Mutating an antibody Fv against a Pseudomonas viridiflava nuclease-related domain

The starting design was an antibody Fv docked against a nuclease-related domain-containing protein from Pseudomonas viridiflava, possibly just one domain of it. All structures and binding effects described here were predicted by computation, and none is an experimental finding.

Target: VTLDTADGTTQIDHVFISPFGIFVLETKNMSGWIFGREKQPQWTQKIYRRTYKFQNPLRQNYKHLKALEATLGVSLEHLHSVVSFVGESTFKTAMPANVTQGIG

Starting design: VH: QVQLQQSGPELVKPGASVKISCKASGYDFTEYYMSWVKQRPGEGPEWIGRINPGTGRTSSTGKFKDKATLTADKSSNTAYIHLSSLTSEDSAVYFCAREGEFGAMDYWGQGTTLTVSS VL: DIQMTQSPASLSASVGEAVTITCRLSENVDDFLAWYQQKQGKSPQLLVYRADSLHEGVPSRFSGSGSGTQFSLKINSLQPEDFGTYYCQHYYDPPFTFGGGTKLEIK

Here is the predicted structure of the unmutated complex.
């Protein structure tokens, strides 16, 4: 799903509608060790001896929630961010409850 | 300034239980694992387990699964270790330690001395 | 559990000398290996993380090296404040384990 934003468009991986609200899913197909804090702008992927920075997916998905709020007129309190790492990765830092491995 | 302040020394009898606290300040308590470490006199440190204070999820070694229960109170930024069925083998200094951004234990509490004496 | 063999168990050296402490592990931990210094009666303090990265504020005379199953901590030009006990620790997968320690005494 592609939505308009102030800076252009954004694409949402999946949206699920339930009695408990609208769930906005961001998926990451990554391997290796994952380091990151909820508010950190970039997270780190470690593969063997090499490290790579990538955008914090919670921040990416928040952009999606704001676009849905603006487009659909739904309050943020009814929009729930979920980030799922679907590749062969391991979290090395404490993750919030809405960051998971696999679908769940 | 990151600071971990532990509760004071405990002197208890065998068979009793004790709860040691670790109050965190200077950082977001929910974003970092909190580990607990045991150190008996003249011995090296021994990892007990850890808690994700944001979710309440814990993990521990098999040796400590029936001995130690880890909890956290987000409203007071305090982690706890509850030790039960105490024996003289439980006499040690107990440390809390934050697992930092790269996973190593970068800040430690001052330690809590537990003495189990009949 | 990953077994960790730290050597030597104790060591005496003079101020200005260099010393090397080793840590050998039963399993590959990549670079998830830390070194701690513990003064008598105090909590451990982090010196090195990820095998060779110095923690903030640690003097450059400390250096770590190694990967996989064998690691070293080197202290160049020992200072009086460096005596104490040193521990290696892996933090690859739980359970985490510590080495048996190296007591460093100044001659």

Numbering is sequential along each chain. Antibody residues are marked VH or VL, and unmarked residues belong to the target.

The heavy chain lay against two target loops. VH E31, VH Y32 and VH E101 gathered around R37, while VH Y33, VH N52 and VH T55 followed the stretch from T93 to A97. The light chain covered the strand residues W33, F35 and K46 and reached K92. Each variant was made from the best design so far, called the working design, and compared with it.

1. VH E31→T/VH N52→W/VL F32→E was strongly disfavored by the calculation. No reliable pose emerged. The mutations removed the carboxylate paired with R37, the amide bonded to the M95 backbone, and the ring resting on W33, F35, K46 and K92. Any of these losses could have been responsible.

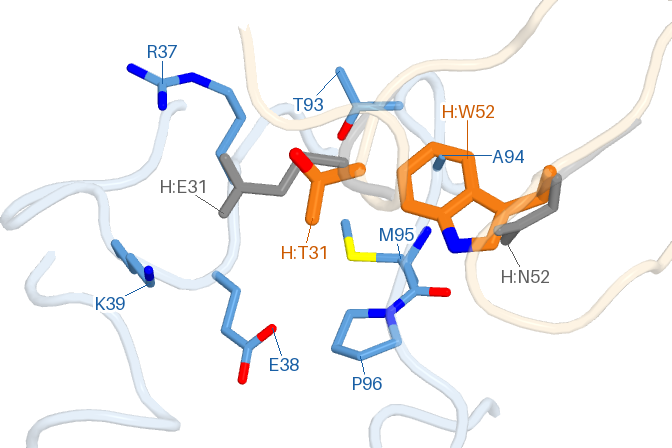
VH E31→T and VH N52→W overlaid on the earlier pose near R37, E38, K39 and M95, with old side chains gray, new ones orange and target residues blue. Here and below, any dashes link polar atoms that lie close in one sampled model; the text goes by what most predictions agree on, which may be fewer bonds.

2. The calculation disfavored VL Y92→Q, in CDR-L3. Glutamine kept both the packing on W33 and the backbone hydrogen bond to K92, so the contacts did not explain the decline.

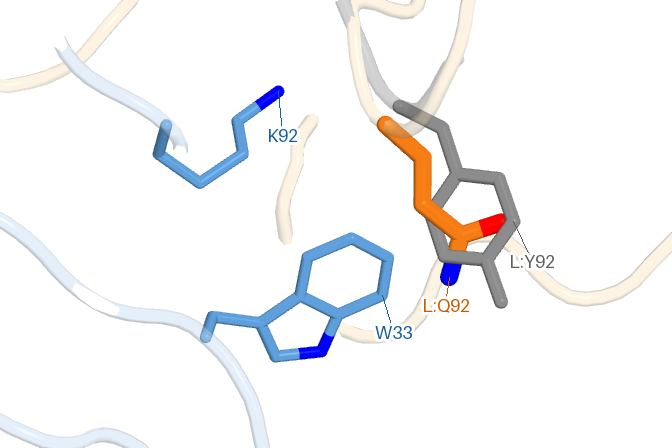
VL Y92→Q beside W33 and K92.

3. VL F32→Y, in CDR-L1, was heavily disfavored and left the model unsure of the pose. The phenylalanine had sat among W33, F35, K46 and K92. Tyrosine adds only a hydroxyl, which suggests that this site had little room for extra bulk or a polar tip.

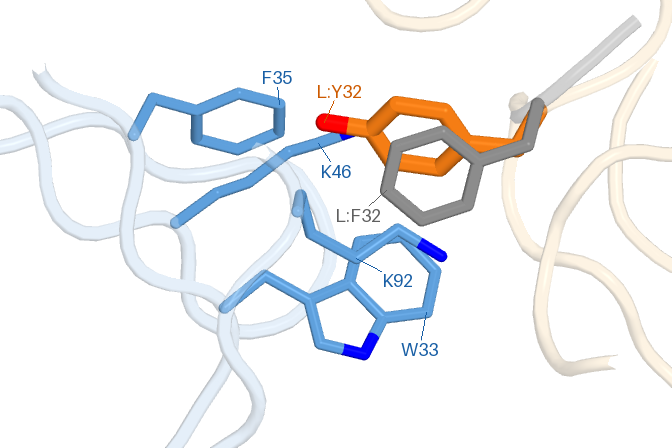
VL F32→Y among W33, F35, K46 and K92.

4. The combination VH Y33→R/VL F32→L/VL Y92→W was also strongly disfavored, with no dependable placement. It put a charge where a ring had packed on T93 and A94, removed the ring beside F35, and enlarged the one on W33. These effects could not be separated.

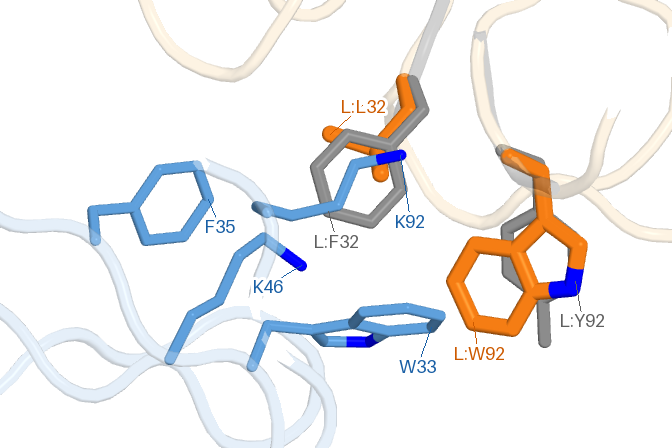
VL Y92→W and VL F32→L overlaid on the earlier pose near W33, F35, K46 and K92.

5. For VH N52→I, in CDR-H2, the calculation was sharply unfavorable and gave no trustworthy pose. The asparagine had hydrogen-bonded to the M95 backbone. An exposed backbone group needs a polar partner, and the isoleucine side chain cannot be one, which probably accounted for the result.

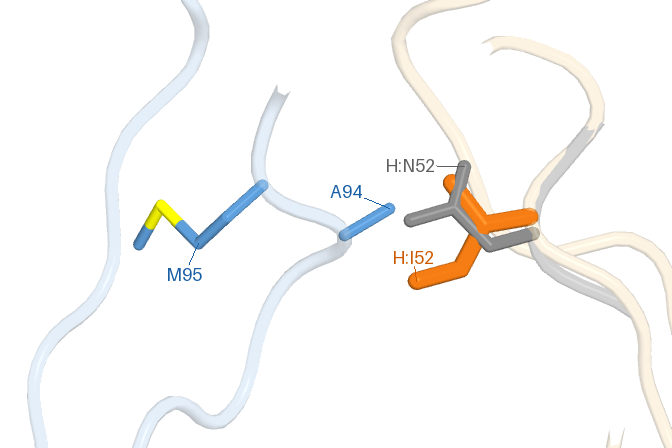
VH N52→I near A94 and M95.

6. VH Y33→F/VH G103→D/VL D30→G was disfavored by a wide margin, and its docking was uncertain. It removed a hydroxyl from the ring on T93 and A94, added a charge at a CDR-H3 position with no steady target contact, and deleted a salt bridge to K46. No single mutation could be blamed from this variant.

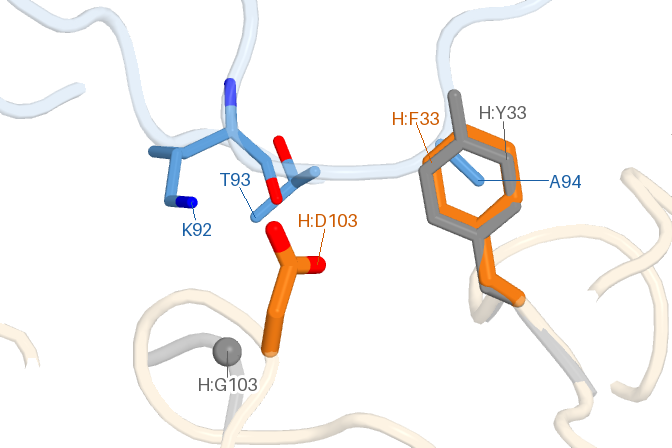
VH Y33→F and VH G103→D overlaid on the earlier pose near K92, T93 and A94.

7. On its own, VL D30→G was strongly disfavored, again without a reliable pose. Losing this CDR-L1 aspartate was therefore enough to unsettle the modelled complex. The missing salt bridge to K46 was a likely cause, although glycine may also have loosened the loop.

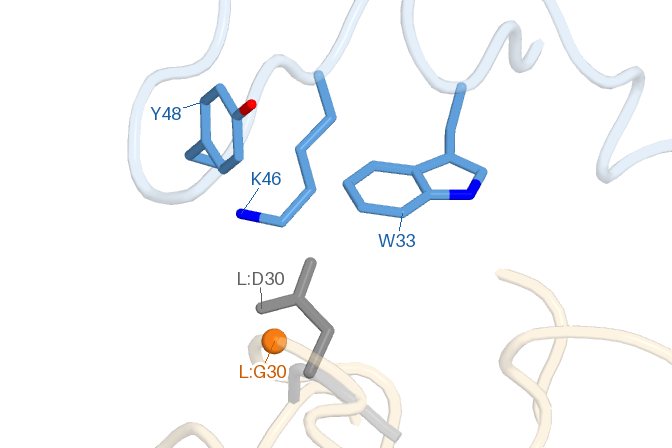
VL D30→G near W33, K46 and Y48.

8. The calculation strongly disfavored VL D31→A/VL R50→N/VL Y92→L. Leucine preserved the contacts with W33 and K92, but the alanine and asparagine only grazed K46. The VL D31 salt bridge was gone, VL F32 stopped packing on K46, and VL S67 lost its hydrogen bond to R49. Removing a positive charge near K46 and gaining VL D30 packing on W33 apparently did not compensate.

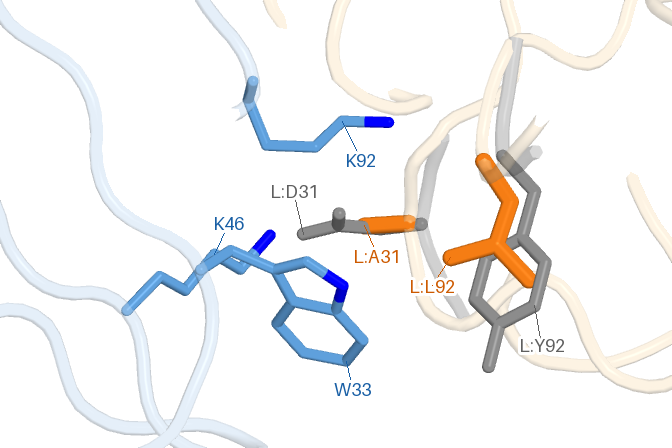
VL Y92→L and VL D31→A near W33, K46 and K92.

9. VH E31→I, in CDR-H1, was heavily disfavored and could not be placed with confidence. Despite lying close to the acidic E38, the glutamate had formed a salt bridge with R37 and hydrogen bonds to the backbone of E38 and K39. A hydrocarbon side chain presumably could not satisfy this polar loop.

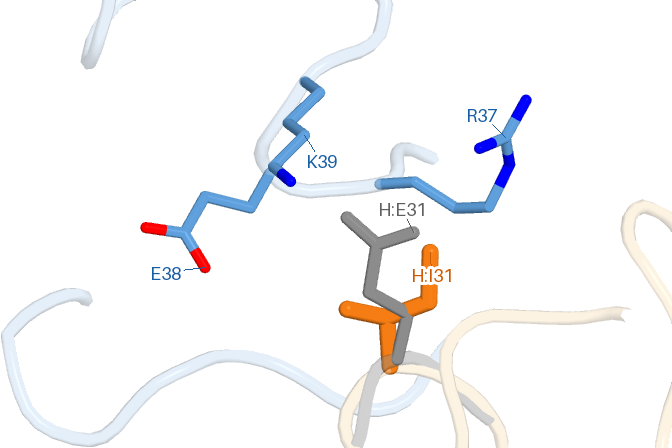
VH E31→I overlaid on the earlier pose near R37, E38 and K39.

10. With VH Y32→N/VH N52→F/VH T55→I, the calculation was again strongly unfavorable and the pose unresolved. The variant gave up the ring on R37 and the amide at M95, and altered the side chain resting on A97. The result agreed with variant 5, though the other mutations may have contributed.

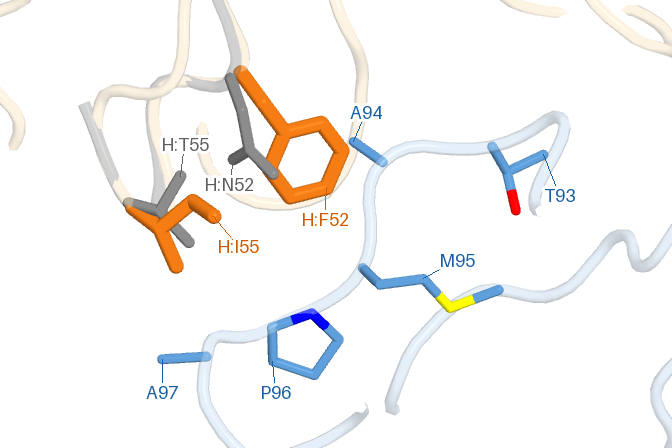
VH T55→I and VH N52→F overlaid on the earlier pose along T93 to A97.

11. VH F102→W, in CDR-H3, was favored by the calculation. Phenylalanine had hardly reached F35, whereas tryptophan packed on both F35 and T44, suggesting that the larger ring filled unused space over the strands. VL Y91 also gained packing on K92, and VL R50 no longer pressed its positive charge against K46. This variant became the working design.

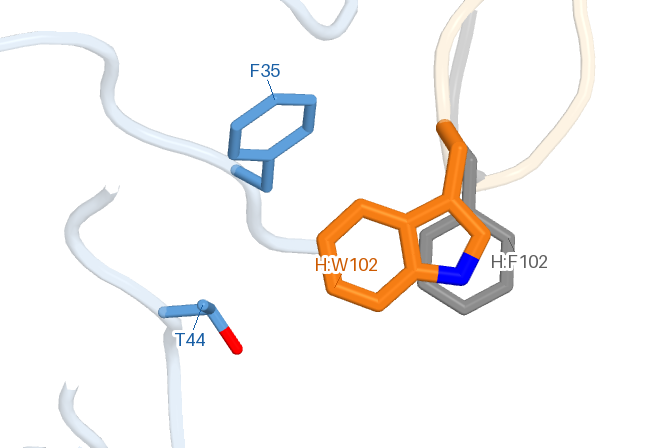
VH F102→W beside F35 and T44.

12. VH Y33→L/VL F32→S/VL Y91→G was strongly disfavored. Replacing these aromatic residues thinned the interface: leucine kept A94 but lost T93, serine merely brushed W33, and glycine scarcely met K92. VH E31 lost its salt bridge to R37 and its bond to the E38 backbone, while VH W102 traded T44 for K46. A new salt bridge from VL D93 to K92 was evidently too little to offset this.

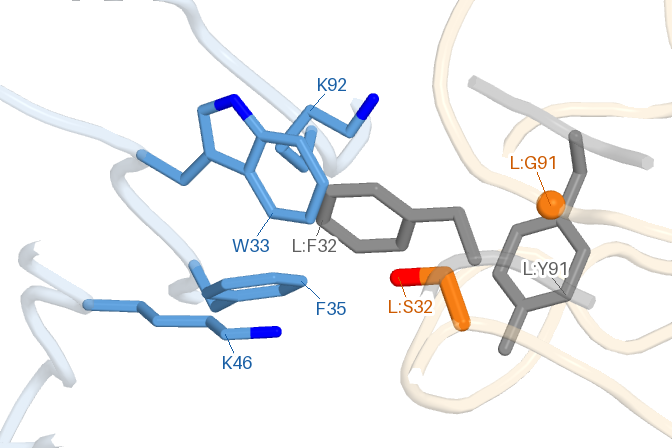
VL F32→S and VL Y91→G near W33, F35, K46 and K92.

13. The calculation favored VH Y32→L/VH R57→S/VH E101→D. In the working design, VH E101 had been hydrogen-bonded to Q40, and the shorter aspartate formed a salt bridge with R37 instead. Leucine kept the packing on R37 without tyrosine's hydrogen bond, and VH position 57 had no steady target contact before or after. VH E31 gave up its own salt bridge to R37 and gained packing on E38, while the positive VH R98 now lay near R37. The new charge pairing may have helped, but no mutation was isolated. All three were carried into the working design.

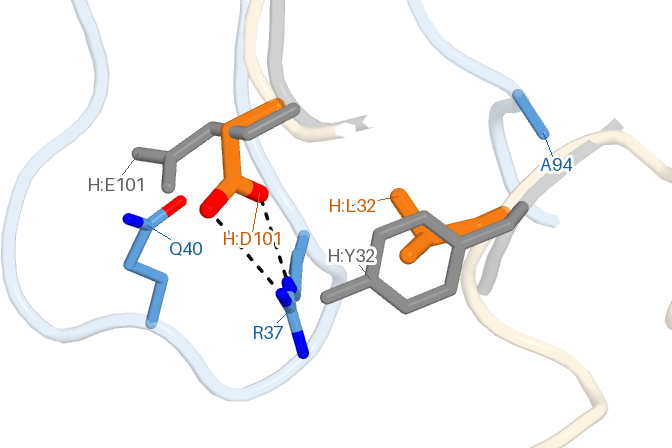
VH E101→D and VH Y32→L near R37, Q40 and A94.

14. VL Y92→Q, tried on this new background, was neither favored nor disfavored. Glutamine still packed on W33, but the backbone hydrogen bond to K92 was lost, and VH R50 sat near that lysine's like charge. The contacts did not show why the mutation cost less than in variant 2. The working design kept its tyrosine.

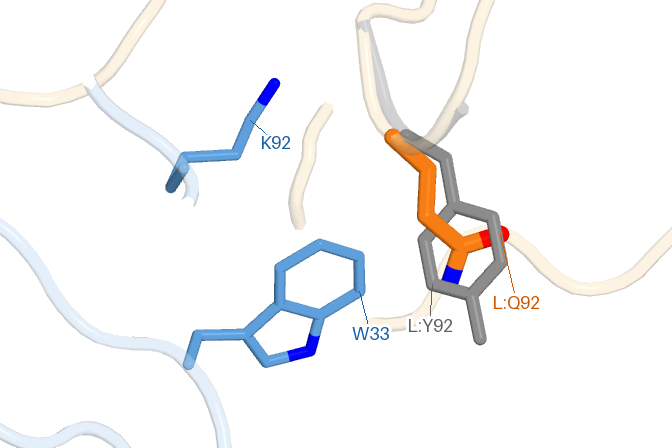
VL Y92→Q next to W33 and K92.

15. VH D101→G was disfavored by the calculation. The salt bridge to R37 gave way to glancing contacts with F35 and T93, and VH E31 lost its packing on E38. This supported the idea that R37 benefits from an acidic partner in CDR-H3.

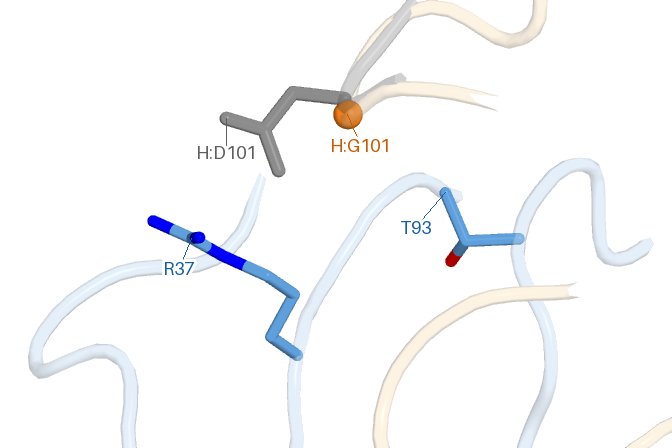
VH D101→G near R37 and T93.

16. The calculation strongly disfavored VH G100→T. Glycine had lightly touched T93, threonine made no steady target contact, and VL Y91 lost its packing on K92. These small changes hardly explained so large a decline. CDR-H3 may have needed a backbone shape or a tight fit that glycine allows.

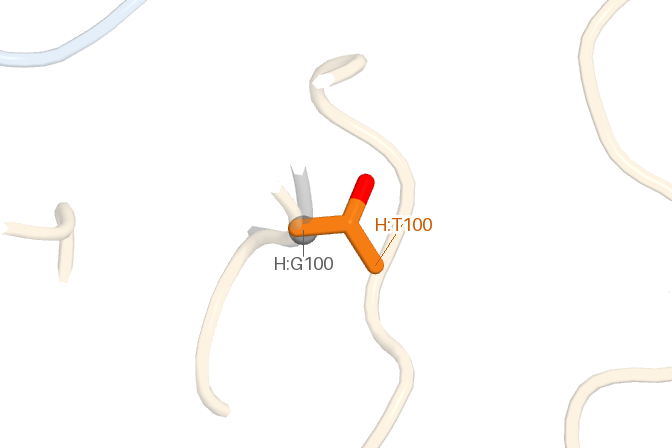
VH G100→T, with no target residue close enough to be drawn.

17. VL R50→S, in CDR-L2, left the calculation essentially indifferent. By now the arginine only skimmed T51, and serine similarly skimmed K46, so the position seemed peripheral. VH E31 lost packing on E38 and VL F32 lost packing on K46, without a clear net cost. The mutation was not kept.

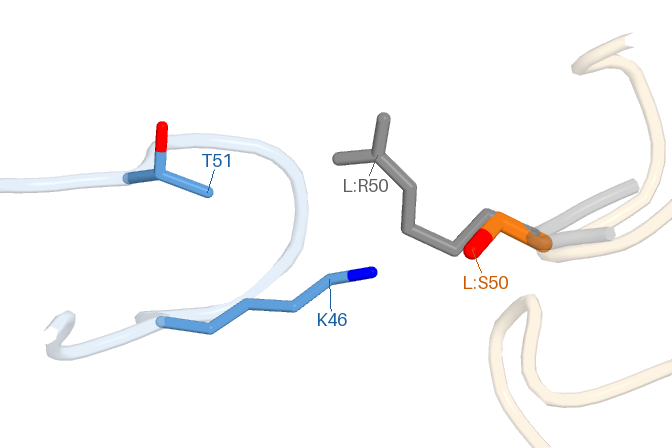
VL R50→S near K46 and T51.

The best design overall was variant 13, carrying VH Y32→L/VH R57→S/VH E101→D/VH F102→W. The calculation strongly favored it over the starting design, although its predicted interface was only moderately confident.

Final design: VH: QVQLQQSGPELVKPGASVKISCKASGYDFTELYMSWVKQRPGEGPEWIGRINPGTGSTSSTGKFKDKATLTADKSSNTAYIHLSSLTSEDSAVYFCAREGDWGAMDYWGQGTTLTVSS VL: DIQMTQSPASLSASVGEAVTITCRLSENVDDFLAWYQQKQGKSPQLLVYRADSLHEGVPSRFSGSGSGTQFSLKINSLQPEDFGTYYCQHYYDPPFTFGGGTKLEIK

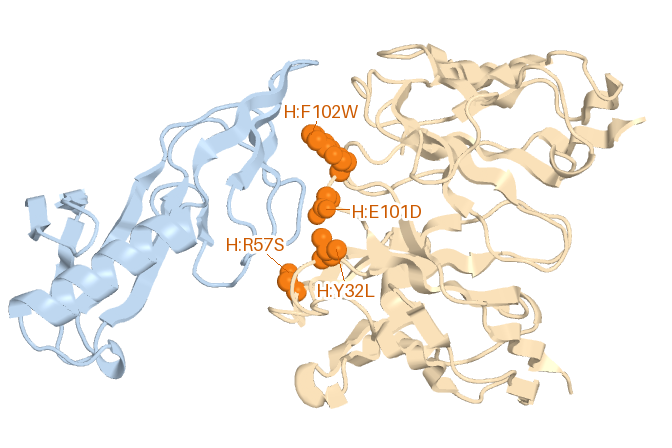
The final complex, with the target pale blue, the Fv pale orange and the side chains that differ from the start as orange spheres.

Against this target, the predictions favor aromatic packing over the strands: phenylalanine at VL 32 against W33, F35, K46 and K92, and tryptophan at VH 102 across F35, T44 and T51. They also favor acidic partners for the target's basic residues, with VL D30 and VL D31 at K46 and VH D101 at R37, although VL D31 was never changed alone. The target's loop backbone appears to want polar side chains, namely VH E31 at E38 and K39, and VH N52 at M95. Tyrosines at VH 33, VL 91 and VL 92 complete the packing on T93, A94, K92 and W33, with less certain individual contributions.

The predictions argue against hydrophobic replacements at VH 31 or VH 52, adding even a hydroxyl to VL F32, stripping the acid from VL 30 or VH 101, and replacing the glycine at VH 100 with a branched residue such as threonine.